The starting design is a nanobody that rests all three of its binding loops against a plant autophagy-related protein.

Target sequence: MAKSSFKLEHPLERRQAEAARIREKYPDRIPVIVEKAERSDIPDIDKKKYLVPADLTVGQFVYVVRKRIKLSAEKAIFIFVKNILPPTAAMMSAIYEENKDEDGFLYMTYSGENTFGLL

Starting nanobody: QVQLQESGGGLVQPGGSLRLSCAASGFAFDWVDMSWVRQAPGEGREWVSRINNDGDATYYADSVKGRFTIARDNVKNTLYLLMDSLKSDDTAVYYCARESLLSSSGGEYDYWGQGTQVTVSS

Numbering runs sequentially along each chain, not by an antibody scheme, and residues are the binder's unless marked as the target's. In CDR1, Trp31 lies among target Ile22, Pro31, Tyr50, Leu51 and Phe105, while Asp30 pairs with target Lys49 and Asp33 with target Lys47 and Arg68. CDR2 hydrogen-bonds to target Asp46, and CDR3 leans on the helix carrying target Val64 and Lys67.

All structures and outcomes here come from computation, not from experiment.

## Positions 30, 33 and 104

What are Asp30→Lys, Asp33→Glu and Ser104→Gln together likely to do to binding? Likely diminish it greatly.

The variant has no reliable pose, so its contacts are unknown. Lys30 reverses a charge that paired with target Lys49, a plausible cause, but lengthening the side chains at 33 and 104 could also matter.

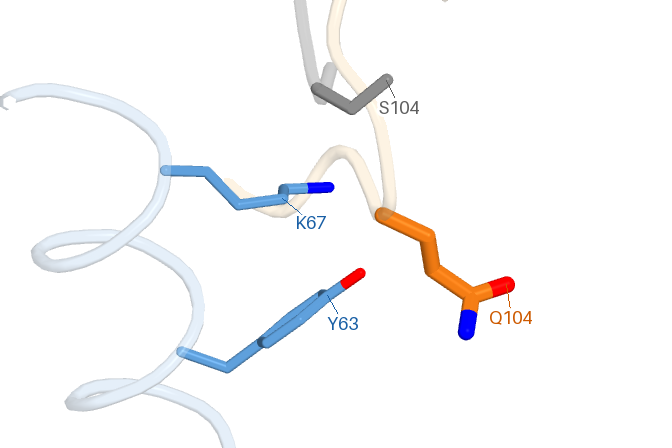
Ser104→Gln is overlaid on the earlier pose, with the old side chain gray, the new one orange, and target Tyr63 and Lys67 blue. Only one of the repeated predictions is pictured each time, with dashes for its possible hydrogen bonds; some don't hold up in repeat predictions, and the text doesn't count them.

## Histidine at 52

Is Asn52→His a help, a hindrance or neither? A predicted hindrance.

Asparagine hydrogen-bonds to the backbone of target Asp46. Histidine lies against that residue and hydrogen-bonds to both it and target Arg68. These added contacts don't explain the loss, though the ring may be an awkward fit.

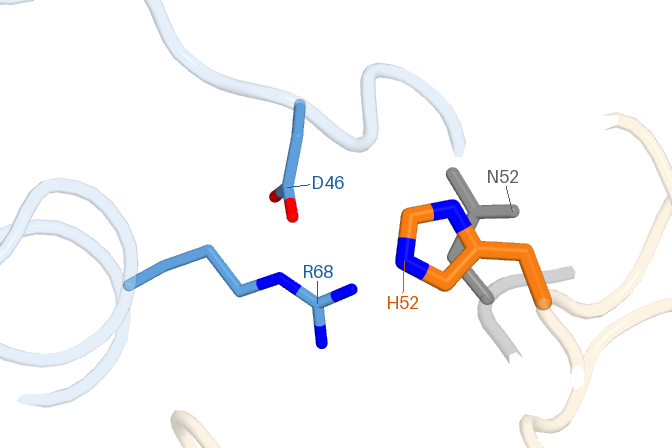
Asn52→His is shown beside target Asp46 and Arg68.

## Tryptophan at 53

With Asn53→Trp, would the binder hold on more firmly? No, less firmly, the model predicts.

Asn53, in CDR2, only grazes target Lys47 and Lys49, whereas tryptophan presses against both. A bulky, uncharged ring may be a poor partner for this positive patch.

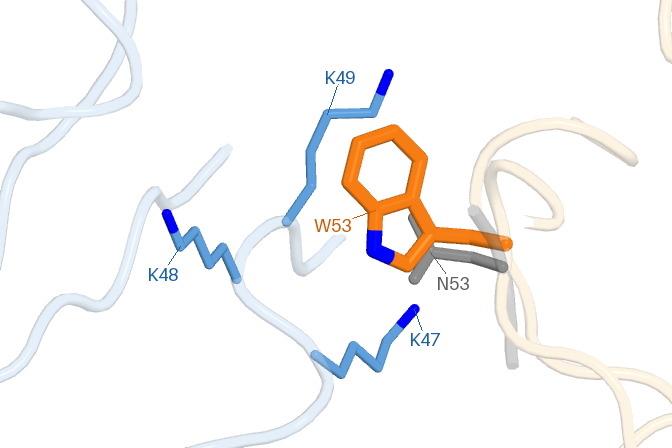
Asn53→Trp is shown with target Lys47, Lys48 and Lys49.

## Aspartate at 53

Does the Asn53→Asp variant gain or lose affinity? Neither; predicted affinity is about the same, and the starting design remains the current lead.

Aspartate forms a salt bridge with target Lys47, perhaps earning only enough to repay the cost of shedding water. Asp30 switches from target Lys49 to Arg21, as in the previous two variants, so that switch alone is unlikely to explain their losses.

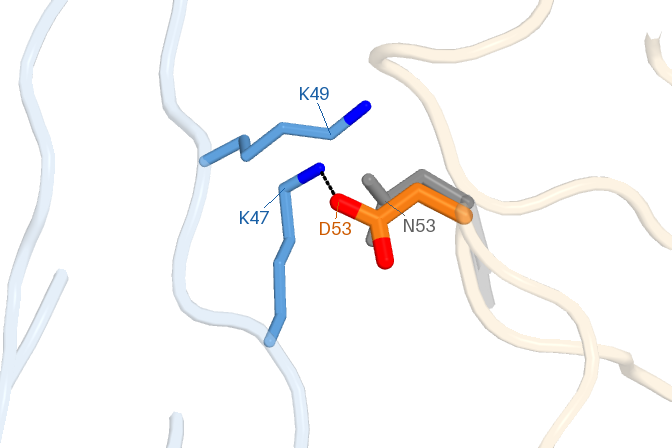
Asn53→Asp appears near target Lys47 and Lys49.

## Positions 53, 56 and 104

What should Asn53→Asp, Asp56→Arg and Ser104→Thr do to binding? They likely enhance it, and this variant becomes the current lead.

The pose shifts, and Asp53 again pairs with target Lys47. Arg56 reaches target Glu9, where aspartate had no steady partner. Thr104 keeps serine's contact with target Lys67, adding packing against target Val64 and a backbone hydrogen bond to target Arg68. Since Asp53 alone was neutral, the gain probably needs at least one of the other changes.

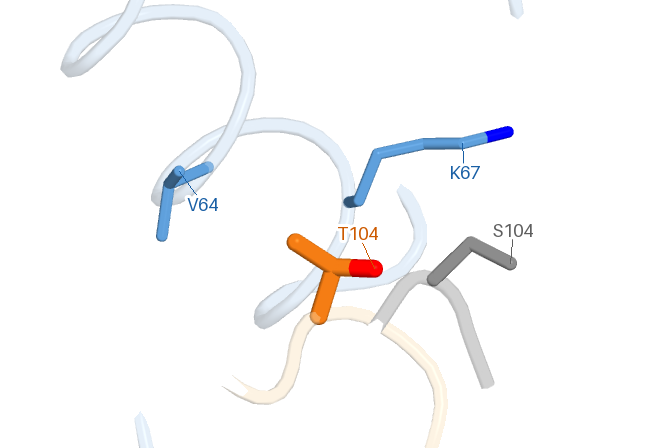
Ser104→Thr is shown with target Val64 and Lys67.

## Valine at 52

What is the verdict on Asn52→Val? A help to predicted binding, so it joins the current lead.

Valine gives up the hydrogen bond to target Asp46 and instead nestles against target Asp46 and Lys47. Elsewhere, Leu101 picks up target Arg29. Alongside the histidine result, this suggests that compact packing suits position 52 better than hydrogen bonding does.

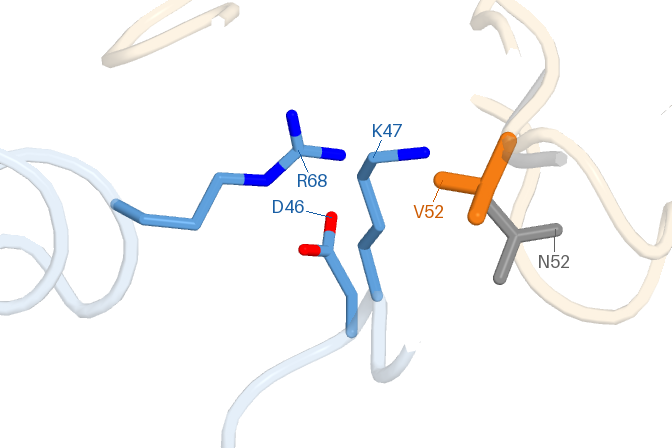
Asn52→Val appears with target Asp46, Lys47 and Arg68.

## Positions 31, 33 and 98

Would Trp31→Glu, Asp33→Gln and Arg98→Tyr tighten the hold? No, the modelled hold is far weaker.

No dependable pose emerges. Glutamate puts a charge where tryptophan filled a largely hydrophobic pocket, and glutamine cannot form Asp33's salt bridges. Either could be costly. Arg98, in CDR3, only brushed target Tyr26, but its share cannot be separated out.

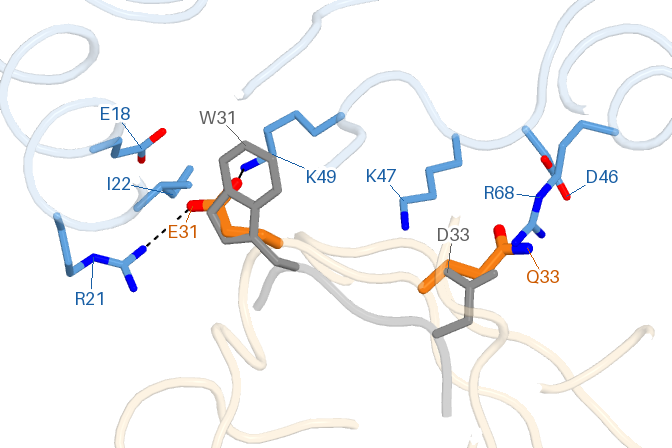
Trp31→Glu and Asp33→Gln are shown among target Glu18, Ile22, Lys47, Lys49 and Arg68.

## Positions 28, 31 and 56

Is affinity gained or lost with Ala28→Thr, Trp31→Tyr and Arg56→Asp? Predicted affinity falls sharply.

Tyr31 keeps a hydrogen bond to target Glu18 but no longer reaches target Pro31 or Phe105, so it may underfill the pocket. Thr28 trades a backbone hydrogen bond to target Tyr26 for packing against target Tyr26 and Leu51, and Asp56 loses the bridge to target Glu9. No single change can be blamed.

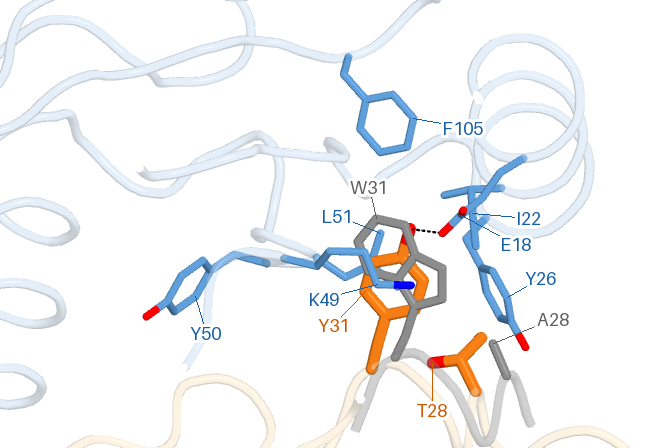
Trp31→Tyr and Ala28→Thr appear with target Glu18, Ile22, Tyr26, Leu51 and Phe105.

## Positions 52, 56 and 107

How are Val52→Asn, Arg56→Asp and Gly107→Tyr likely to affect binding? They likely diminish it.

Asn52 exchanges valine's packing for its old hydrogen bond, and the bridge to target Glu9 disappears. Position 107, in CDR3, has no lasting contact either way. Valine beat asparagine when tested alone, which makes that reversal a reasonable suspect.

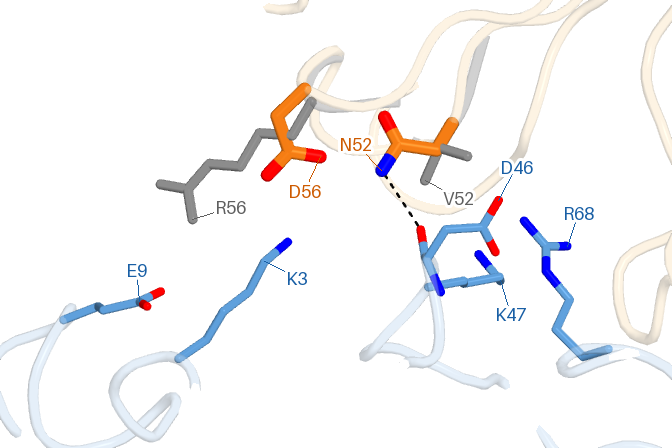
Val52→Asn and Arg56→Asp are shown with target Glu9, Asp46 and Lys47.

## Positions 28, 102 and 105

Do Ala28→Leu, Leu102→Lys and Ser105→Asp help or hinder? They hinder predicted binding.

In the current lead, Leu102 sits against target Tyr50, Phe61 and Val64. Lysine loses these contacts, plausibly because its charge is unsuited to a hydrophobic patch. Leu28 meets target Ile22, Tyr26 and Leu51 but lacks alanine's backbone hydrogen bond, another possible cost. Position 105 stays unengaged.

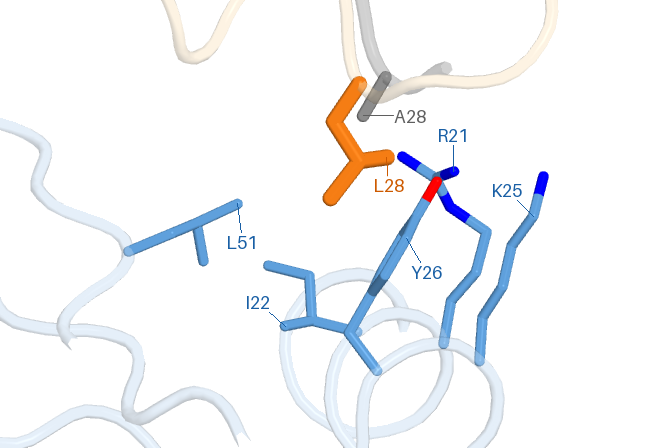
Ala28→Leu appears beside target Ile22, Tyr26 and Leu51.

## Positions 31, 104 and 105

Would the binder grip more firmly with Trp31→Ala, Thr104→Leu and Ser105→Glu? No, it is expected to grip far less firmly.

The variant cannot be placed with confidence. Alanine would leave the tryptophan pocket nearly empty, the likeliest explanation. However, Thr104 also touched target Val64, while Ser105 had no steady contact to lose.

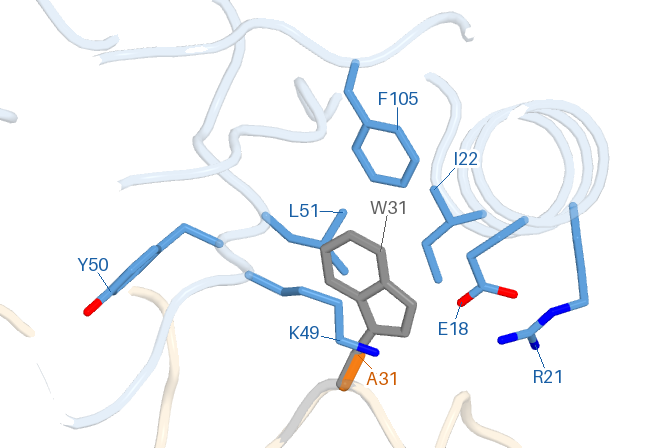
Trp31→Ala is overlaid on the earlier pose, among target Ile22, Tyr50, Leu51 and Phe105.

## Positions 28, 33 and 52

Does a variant with Ala28→Tyr, Asp33→Tyr and Val52→Asn gain or lose affinity? It loses a great deal, by prediction.

Again the pose is uncertain. The changes remove the charge that paired with target Lys47 and Arg68, undo the favorable valine, and put a large ring where alanine sat close to target Tyr26. Each could contribute.

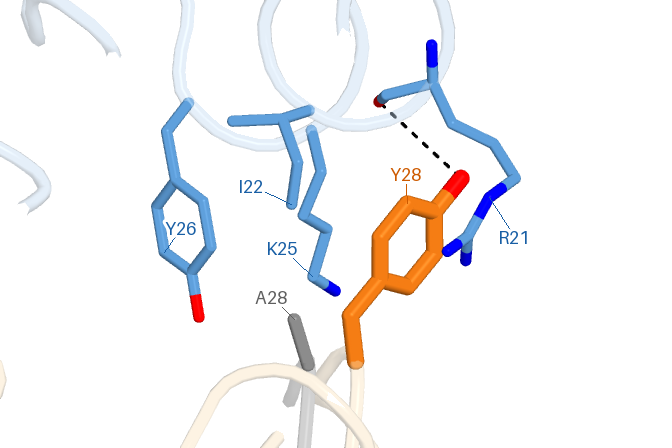
Ala28→Tyr is shown with target Arg21, Ile22, Lys25 and Tyr26.

## Glutamine at 32

What is Val32→Gln likely to do to binding? Likely weaken it.

Both side chains only skim target Lys47, but the pose moves. Asp30 loses a backbone hydrogen bond to target Lys49, and Leu101 leaves target Tyr26 and Arg29, although Phe27 and Ala28 gain contacts with that tyrosine. Valine may matter indirectly, by supporting the shape of CDR1.

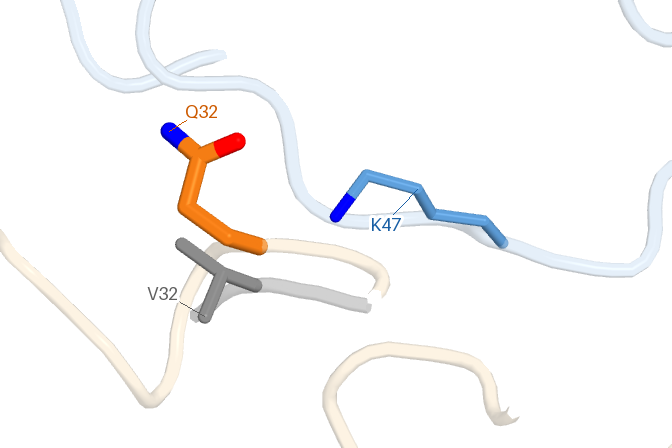
Val32→Gln appears near target Lys47.

## Positions 27, 56 and 100

Are Phe27→Tyr, Arg56→Asp and Ser100→Lys a help, a hindrance or neither? A predicted help, and all three pass into the current lead.

The contacts offer little explanation. Tyr27, like phenylalanine, hardly meets target Lys25 and Tyr26, and position 100 has no stable partner before or after. Asp53 gains packing against target Lys47, while the bridge to target Glu9 is lost. That bridge therefore seems dispensable, which argues against blaming Arg56→Asp alone for earlier losses.

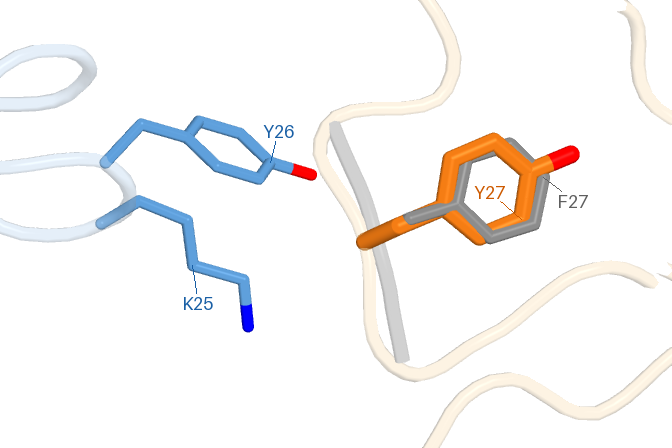
Phe27→Tyr is shown beside target Lys25 and Tyr26.

## Positions 103, 104 and 105

Would Ser103→Leu, Thr104→Trp and Ser105→Tyr give a firmer hold? No, the computed hold is looser.

Leu103 stays at the fringe, as serine did. Trp104 loses threonine's contacts with target Val64 and Lys67, and the previously unengaged position 105 now meets that lysine. The bulkier stretch may fit less neatly along the helix.

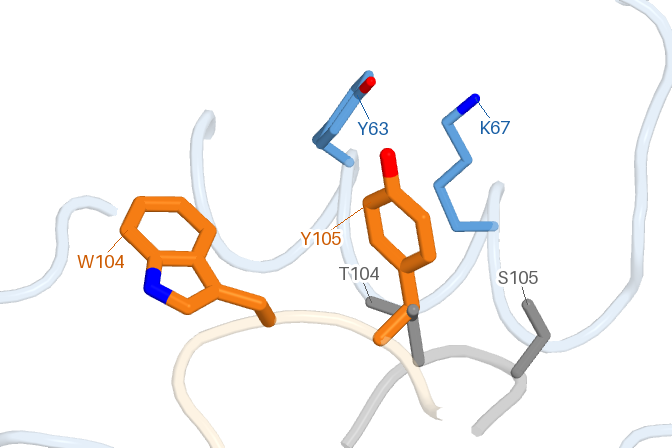
Thr104→Trp and Ser105→Tyr appear with target Tyr63 and Lys67, with the old binder overlaid on the new pose.

## What the target wants

The best design carries Phe27→Tyr, Asn52→Val, Asn53→Asp, Ser100→Lys and Ser104→Thr, with position 56 back to aspartate. Its interface is confidently modelled, and its predicted binding is far better than the starting design's.

Final nanobody: QVQLQESGGGLVQPGGSLRLSCAASGYAFDWVDMSWVRQAPGEGREWVSRIVDDGDATYYADSVKGRFTIARDNVKNTLYLLMDSLKSDDTAVYYCAREKLLSTSGGEYDYWGQGTQVTVSS

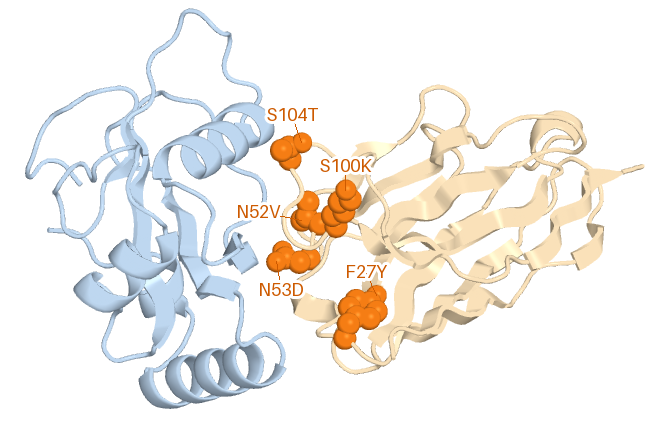
The final complex shows the target in pale blue and the binder in pale orange, with side chains that differ from the start as orange spheres.

The predictions favor two hydrophobic anchors: Trp31 in the pocket around target Ile22, Leu51 and Phe105, and Leu102 against target Tyr50, Phe61 and Val64. They also favor acidic partners for the target's positive charges, with Asp30 facing target Arg21 and Asp33 facing target Lys47 and Arg68. All four were replaced only alongside other changes, so their individual importance is inferred.

Around these, compact side chains fare best: Ala28, Val32, Thr104 and, with the clearest evidence, Val52. Position 53 accepts asparagine or aspartate. The predictions discourage shrinking Trp31, charging either anchor, removing the CDR1 acids, or adding bulk at 52, 53 or 103–105, even when it brings new contacts.